Target, a ubiquitin-like domain-containing protein from flowering plants (Mesangiospermae), possibly just one domain of it: MIEVVLNDRLGKKVRVKCNDDDTIGDLKKLVAAQTGTRADKIRIQKWYTIYKDHITLKDYEIHDGMGLELYYN

Starting nanobody (VHH): AVQLQASGGGFVQPGGSLRLSCAASGFTFKNLYSGWFRQAPGKEREFVSSITGSGSMTNYADSVKGRFTISRDNSKNTVYLQMNSLRAEDTATYYCAKPVEDYYGNEEEYWGQGTQVTVSS

Predicted starting complex, target first:
């Protein structure tokens, strides 16, 4: 169980509890549920690396407390 | 105290090579994304490259792909940027950056001092 912090372009922070075995696609679904948006309209990235849906948080080395960039398409 | 020291800049002819280093002290380097950015006079800062904490994944701006290689040596708390086939448009101040978590769990970007790279004949 880790918590990631998603920062949008407006400076809002969304804190999401998840597992490092979750995929980025799973994370997008959690974010969508918490924000009232659609998972397919969400882009998650860090320093211009756009995270692909099928890869796990663990494989991207996303750790507890890590800040990620949140964009809406 | 947390310190990031970028070094290795200099004057080089087109087609030449330089290796930049970003050494960190005062925090655990392991498991932290690290990045290189650059800024030419009168232009906005632009992304160059990033690397995951273990070095398992890297990313590059399209303008540098195939010419620049990011790497890291976690035993030395150092991230490197190998720059080959340098061009005049690569002239800029190069900065390294790392995410750092504050006491309250908020992630902040910590920036090193820049190192100047000048590519000119």
């Amino acid at each position: 169980m880790i918590e990631v912090v998603l920062n949008d372009r407006l400076g809002k922070k969304v804190r999401v509890k998840c597992n490092d075995d979750d995929t980025i696609g799973d994370l997008k679904k959690l974010v969508a549920a918490q924000t009232g948006t659609r998972a397919d309209k969400i882009r998650i990235q860090k320093w211009y690396t756009i995270y692909k849906d099928h890869i796990t948080l663990k494989d991207y080395e996303i750790h507890d407390g890590m800040g990620l960039e949140l964009y809406y398409n | 105290a947390v310190q990031l020291q970028a070094s290795g800049g200099g004057f080089v002819q087109p087609g030449g090579s330089l290796r930049l280093s970003c050494a960190a002290s005062g925090f655990t380097f392991k498991n932290l994304y690290s990045g290189w950015f650059r800024q030419a006079p009168g232009k906005e800062r632009e992304f160059v490259s990033s690397i995951t904490g273990s070095g398992s994944m890297t990313n590059y701006a399209d303008s540098v792909k195939g010419r620049f290689t990011i790497s890291r040596d976690n035993s030395k708390n150092t991230v490197y940027l190998q720059m080959n086939s340098l061009r005049a448009e690569d002239t800029a101040t190069y900065y390294c950056a790392k995410p750092v978590e504050d006491y309250y769990g908020n992630e902040e970007e910590y920036w090193g001092q820049g190192t100047q790279v000048t590519v000119s004949s």

The site included a target loop carrying Lys46, Trp47 and Tyr48, and a second stretch running from helical Tyr60 through Glu61 to Gly67. In the starting model, the nanobody surrounded target Trp47 with side chains from all three CDRs and framework Phe37 and Phe47, while CDR2 hydrogen-bonded to target Glu61. Numbering is sequential along each chain and follows no antibody scheme. All structures and binding changes were computed, with nothing measured in the lab. Each mutant was built on the best design so far, called the template.

The first replacement, S56Y, changed a CDR2 serine that hydrogen-bonded to target Glu61. It left the predicted stability of the complex about the same and was not kept. The tyrosine only grazed target Asp59, and binder Asn59 lost its packing against target Thr49. The serine's bond may have been dispensable because its neighbours also held Glu61.

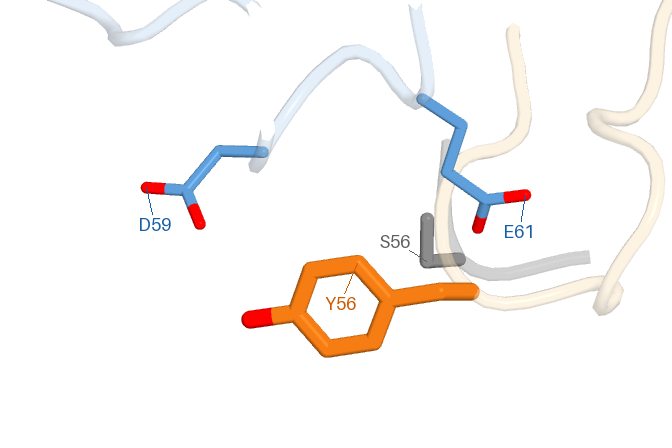
S56Y with target Asp59 and Glu61, showing the old side chain in gray, the new one in orange and target residues in blue. Dashes in these pictures mark polar contacts in a single prediction; some don't hold up in repeat predictions, and the text doesn't count them.

A97Y put tyrosine in place of a CDR3 alanine that lay against target Trp47. Predicted affinity was compromised. The mutant could not be placed reliably on the target, so it is only an inference that a rigid aromatic ring was too large for this spot.

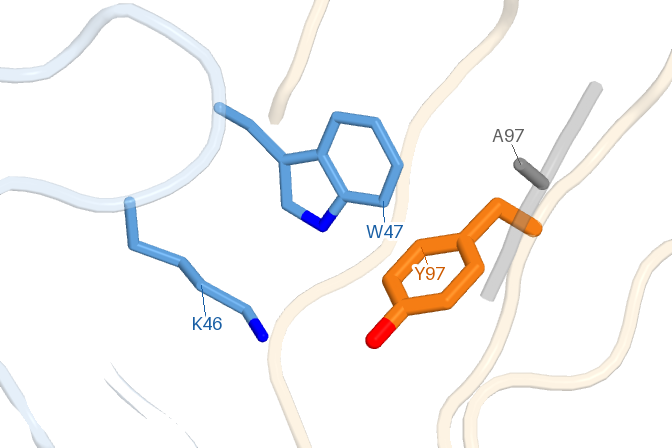
A97Y with target Lys46 and Trp47.

A97I exchanged the same alanine beside target Trp47 for isoleucine. This improved modelled binding, and the mutant became the template. Ile97 still touched Trp47, plausibly offering more hydrophobic surface without tyrosine's bulk. Other contacts shifted too, which blurs the explanation. Binder Tyr33 and Glu107 picked up target His63, Tyr33 lost its hydrogen bonds to target Tyr51 and the Tyr60 backbone, and the salt bridge with target Lys46 passed from binder Glu107 to Glu109.

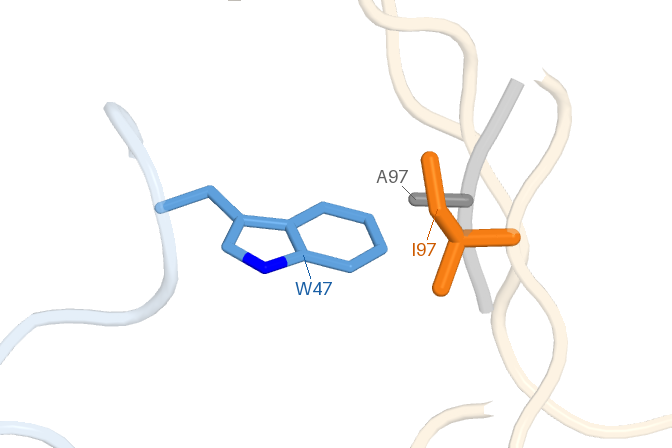
A97I with target Trp47.

Y33H altered the CDR1 tyrosine, which now hydrogen-bonded to target Lys46 and rested against Lys46, Trp47, His63 and Met66. Its computed binding was judged far worse than the template's. No dependable binding geometry emerged. Histidine is aromatic but smaller and more polar, and probably could not cover the same surface.

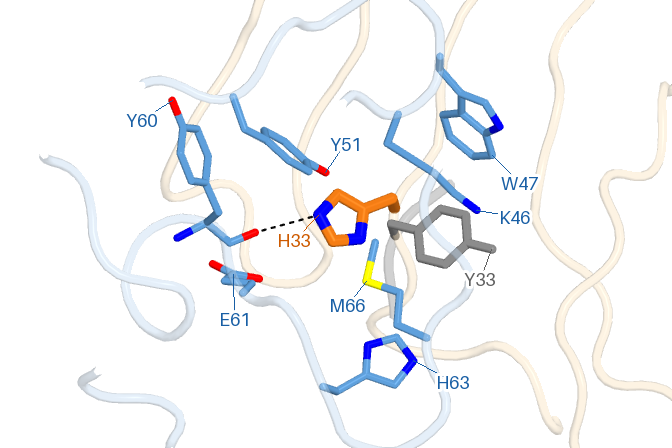
Y33H with target Lys46, Trp47, Tyr51, Tyr60, Glu61, His63 and Met66.

Y33T swapped that tyrosine, which spanned target Trp47 and His63, for threonine. For predicted binding, this was very harmful. The mutant's placement was uncertain. Threonine retains a hydroxyl but holds it close to the backbone, so it presumably supplied neither the reach nor the broad face of the ring.

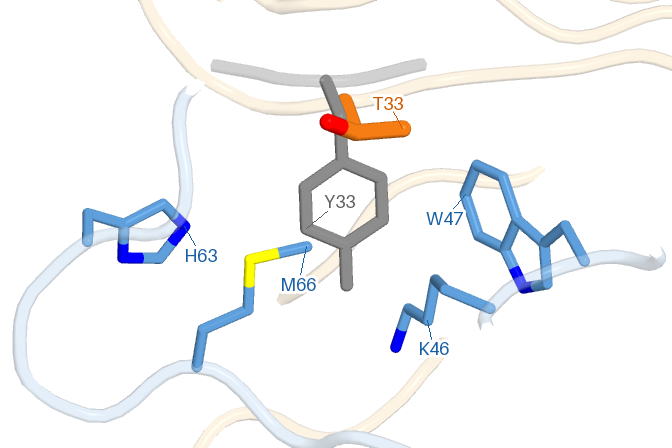
Y33T with target Lys46, Trp47, His63 and Met66.

Y33D introduced aspartate where the tyrosine had contacted target Lys46 and its neighbours. It destabilized the modelled complex, though less severely than histidine or threonine. Attraction to Lys46 might have offset some of the lost packing, but there was no trustworthy structure to support that idea.

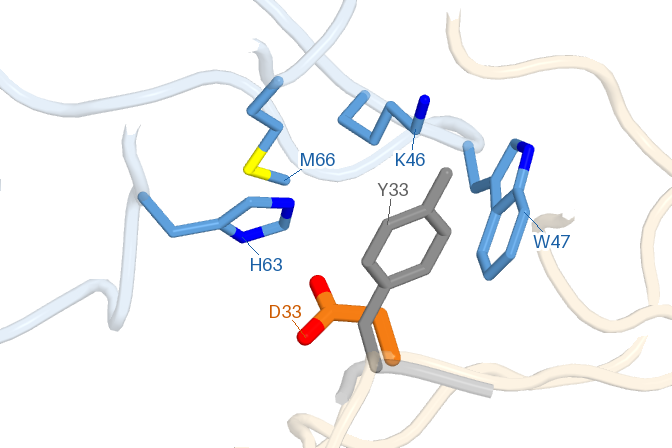
Y33D with target Lys46, Trp47, His63 and Met66.

E107Q neutralized a CDR3 glutamate that touched and hydrogen-bonded to target His63. Expected affinity fell. Gln107 kept the His63 hydrogen bond, added one to the backbone of target Asp64 and leaned on target Gly65. Those contacts do not explain the drop, although the negative charge may have been useful near target Lys46.

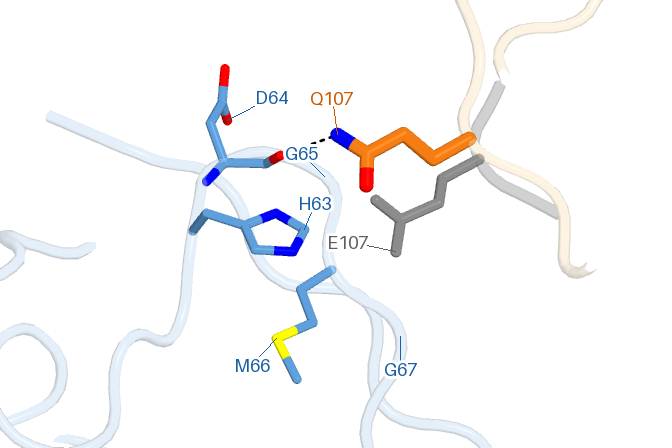
E107Q with target His63, Asp64, Gly65, Met66 and Gly67.

E107D shortened the same glutamate at target His63 while retaining its charge. Against the template, this mutant was predicted to bind far worse. It had no well-defined position on the target. Taken with the glutamine result, this suggests that position 107 needed both charge and reach.

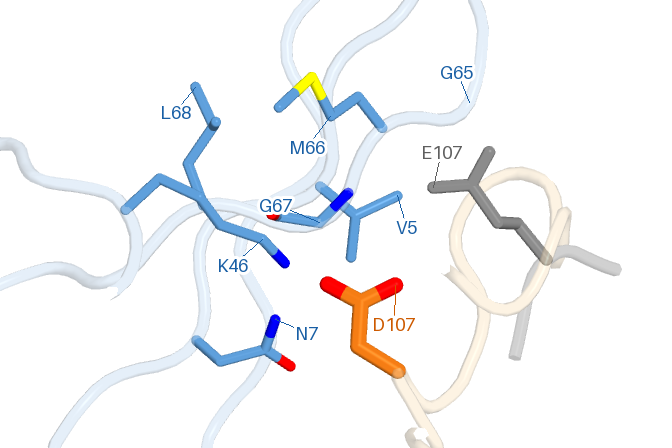
E107D laid onto the template's pose, with target residues including Lys46, Gly65, Met66 and Gly67.

S54F replaced a CDR2 serine that hydrogen-bonded to target Glu61 through both backbone and side chain. The replacement was harmful to computed binding. Phe54 kept the backbone bond and lay against Glu61, and binder Ser56 gained a backbone bond to that residue. A nonpolar ring was probably a poorer partner for the carboxylate than the hydroxyl had been.

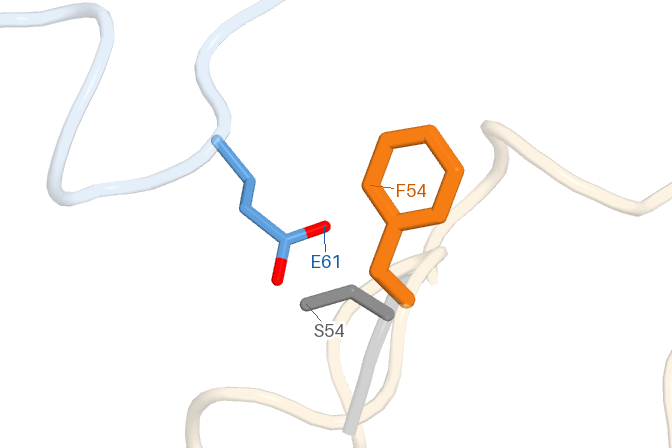
S54F with target Glu61.

Y33I put isoleucine in place of the tyrosine covering target Lys46, Trp47, His63 and Met66. The predicted complex was greatly destabilized. No reliable arrangement was found, but hydrophobicity alone was apparently insufficient. Every replacement tried here was consistent with a need for tyrosine's large ring, perhaps together with its hydroxyl.

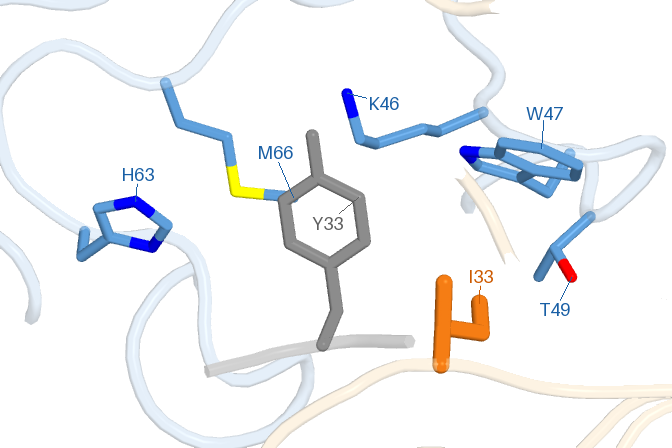
Y33I with target Lys46, Trp47, Thr49, His63 and Met66.

G35Q added a side chain at a CDR1 glycine that only brushed target Trp47. Predicted affinity was severely compromised. The binding geometry was unresolved. A reasonable guess is that glycine left room for the target's indole ring and glutamine intruded on that space.

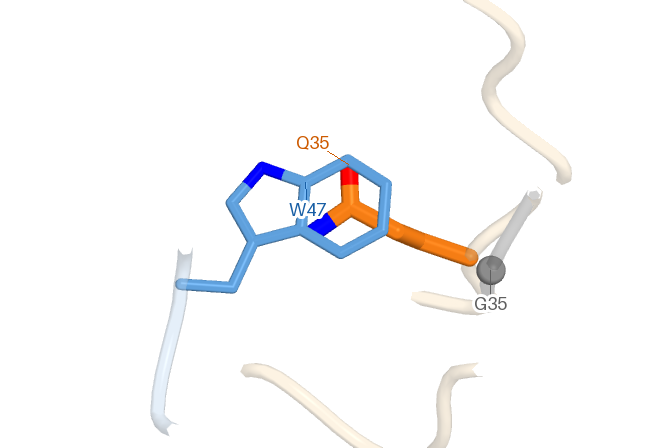
G35Q laid onto the template's pose, with target Trp47.

P99L changed a CDR3 proline that had touched target Trp47 in the starting design but made no consistent contact in the template. It greatly improved modelled binding and was carried forward alongside A97I. Leu99 packed against Trp47, suggesting that the longer aliphatic side chain filled out the pocket, though removing proline may also have freed the backbone. Binder Tyr33 regained its hydrogen bond to target Tyr51 and let go of His63 and Met66. Binder Lys30 took over from Leu32 against target His63, and binder Phe37 reached target Tyr48.

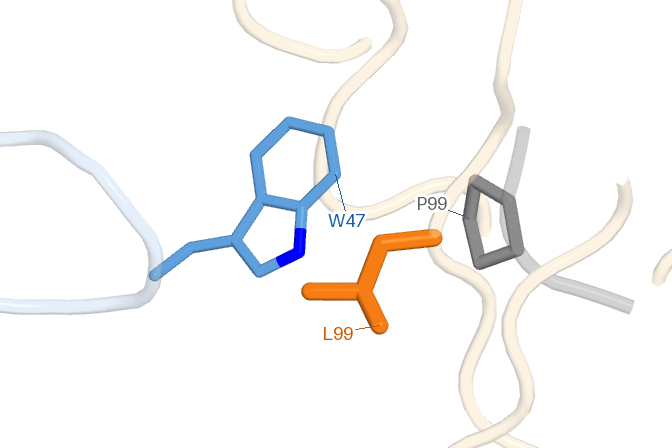
P99L with target Trp47, the old binder laid onto the new pose.

K30R substituted arginine for the CDR1 lysine now resting on target His63. Its computed binding was judged better, making it the new template. Arg30 preserved the packing and added a hydrogen bond to His63. The flat guanidinium group likely helped because it can both lie against an imidazole and donate hydrogen bonds.

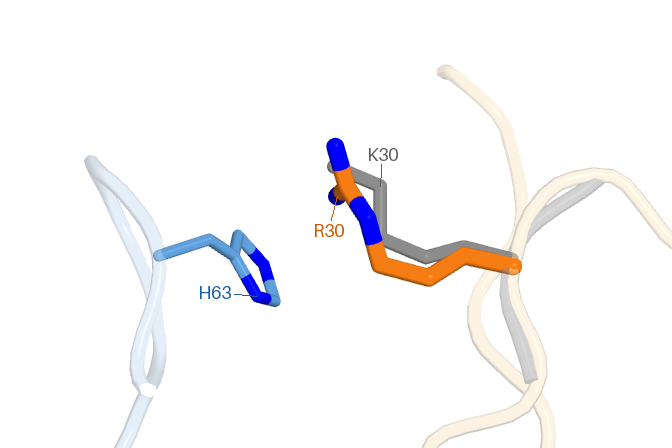
K30R with target His63.

E109L put leucine in place of a CDR3 glutamate that hydrogen-bonded to target Trp47. This was very harmful to predicted binding. Leucine touched Trp47 but could not form the bond, and binder Ser50 lost contact with that tryptophan. The indole NH probably needed an acceptor, for which extra nonpolar surface was no substitute.

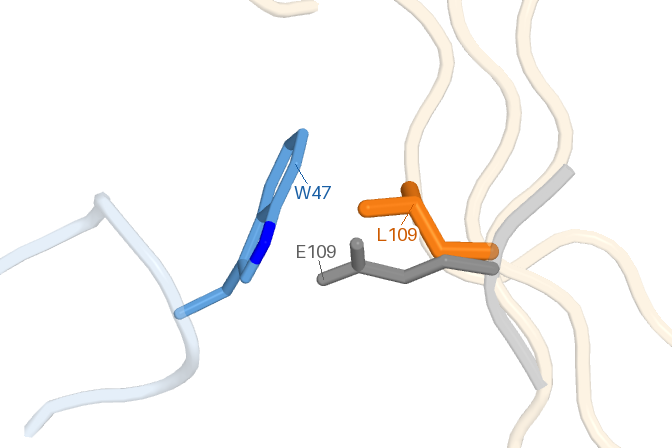
E109L with target Trp47.

E109D trimmed the same hydrogen-bond partner of target Trp47 by one methylene. It destabilized the modelled complex. Asp109 scarcely reached Trp47, and the contact from binder Ser50 disappeared again. The carboxylate seemingly needed glutamate's length to make its bond.

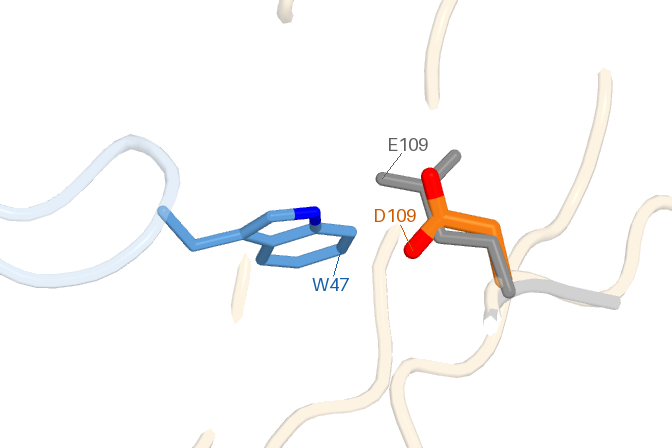
E109D with target Trp47.

I97A returned the isoleucine lying against target Trp47 to alanine, in a template now carrying Leu99 and Arg30. Predicted affinity improved, and the replacement was kept. Ala97 still contacted Trp47, and binder Glu109 now packed against it as well. Since isoleucine had been favored earlier, the preference depended on context. Perhaps its bulk helped beside Pro99 but crowded the pocket once Leu99 was present.

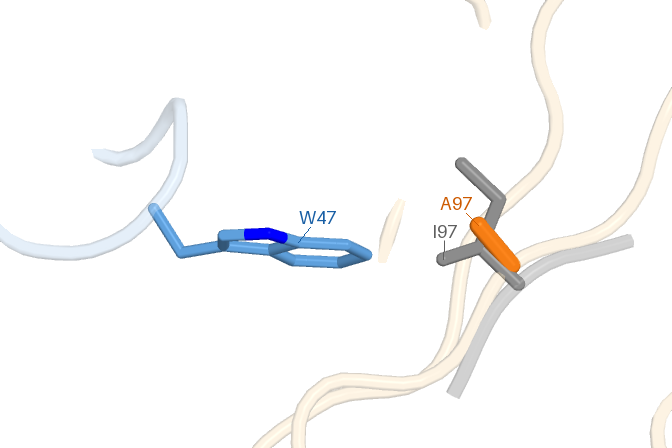
I97A with target Trp47.

That mutant was the best overall, differing from the start only by K30R and P99L. It was predicted to bind far better than the starting nanobody, with a confidently modelled interface.

Final sequence: AVQLQASGGGFVQPGGSLRLSCAASGFTFRNLYSGWFRQAPGKEREFVSSITGSGSMTNYADSVKGRFTISRDNSKNTVYLQMNSLRAEDTATYYCAKLVEDYYGNEEEYWGQGTQVTVSS

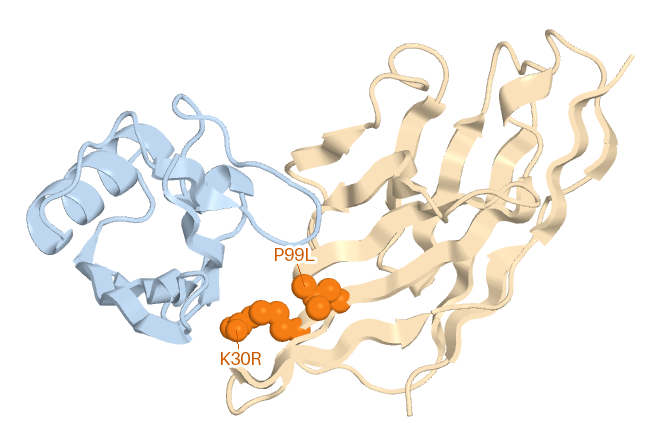
The final complex, with the target in pale blue, the binder in pale orange and the side chains changed by K30R and P99L as orange spheres.

For this target, the predictions favored a fitted pocket around its Trp47. Binder Tyr33 and Phe37 supplied aromatic walls, Leu99 an aliphatic one, and Glu109 a hydrogen-bond acceptor with enough reach, while Gly35, Ser50 and Ala97 stayed small. Target Glu61 was held by backbone groups and small hydroxyl side chains along binder residues 52 to 56. Long charged side chains completed the interface, with binder Arg30 and Glu101 bonding to target His63 and binder Glu107 pairing with target Lys46.

The predictions argued against replacing Tyr33 with smaller residues, shortening or neutralizing Glu107 or Glu109, adding bulk at position 35, or putting an aromatic ring at 54 or 97. They also suggested choosing positions 97 and 99 together, since both faced the same tryptophan.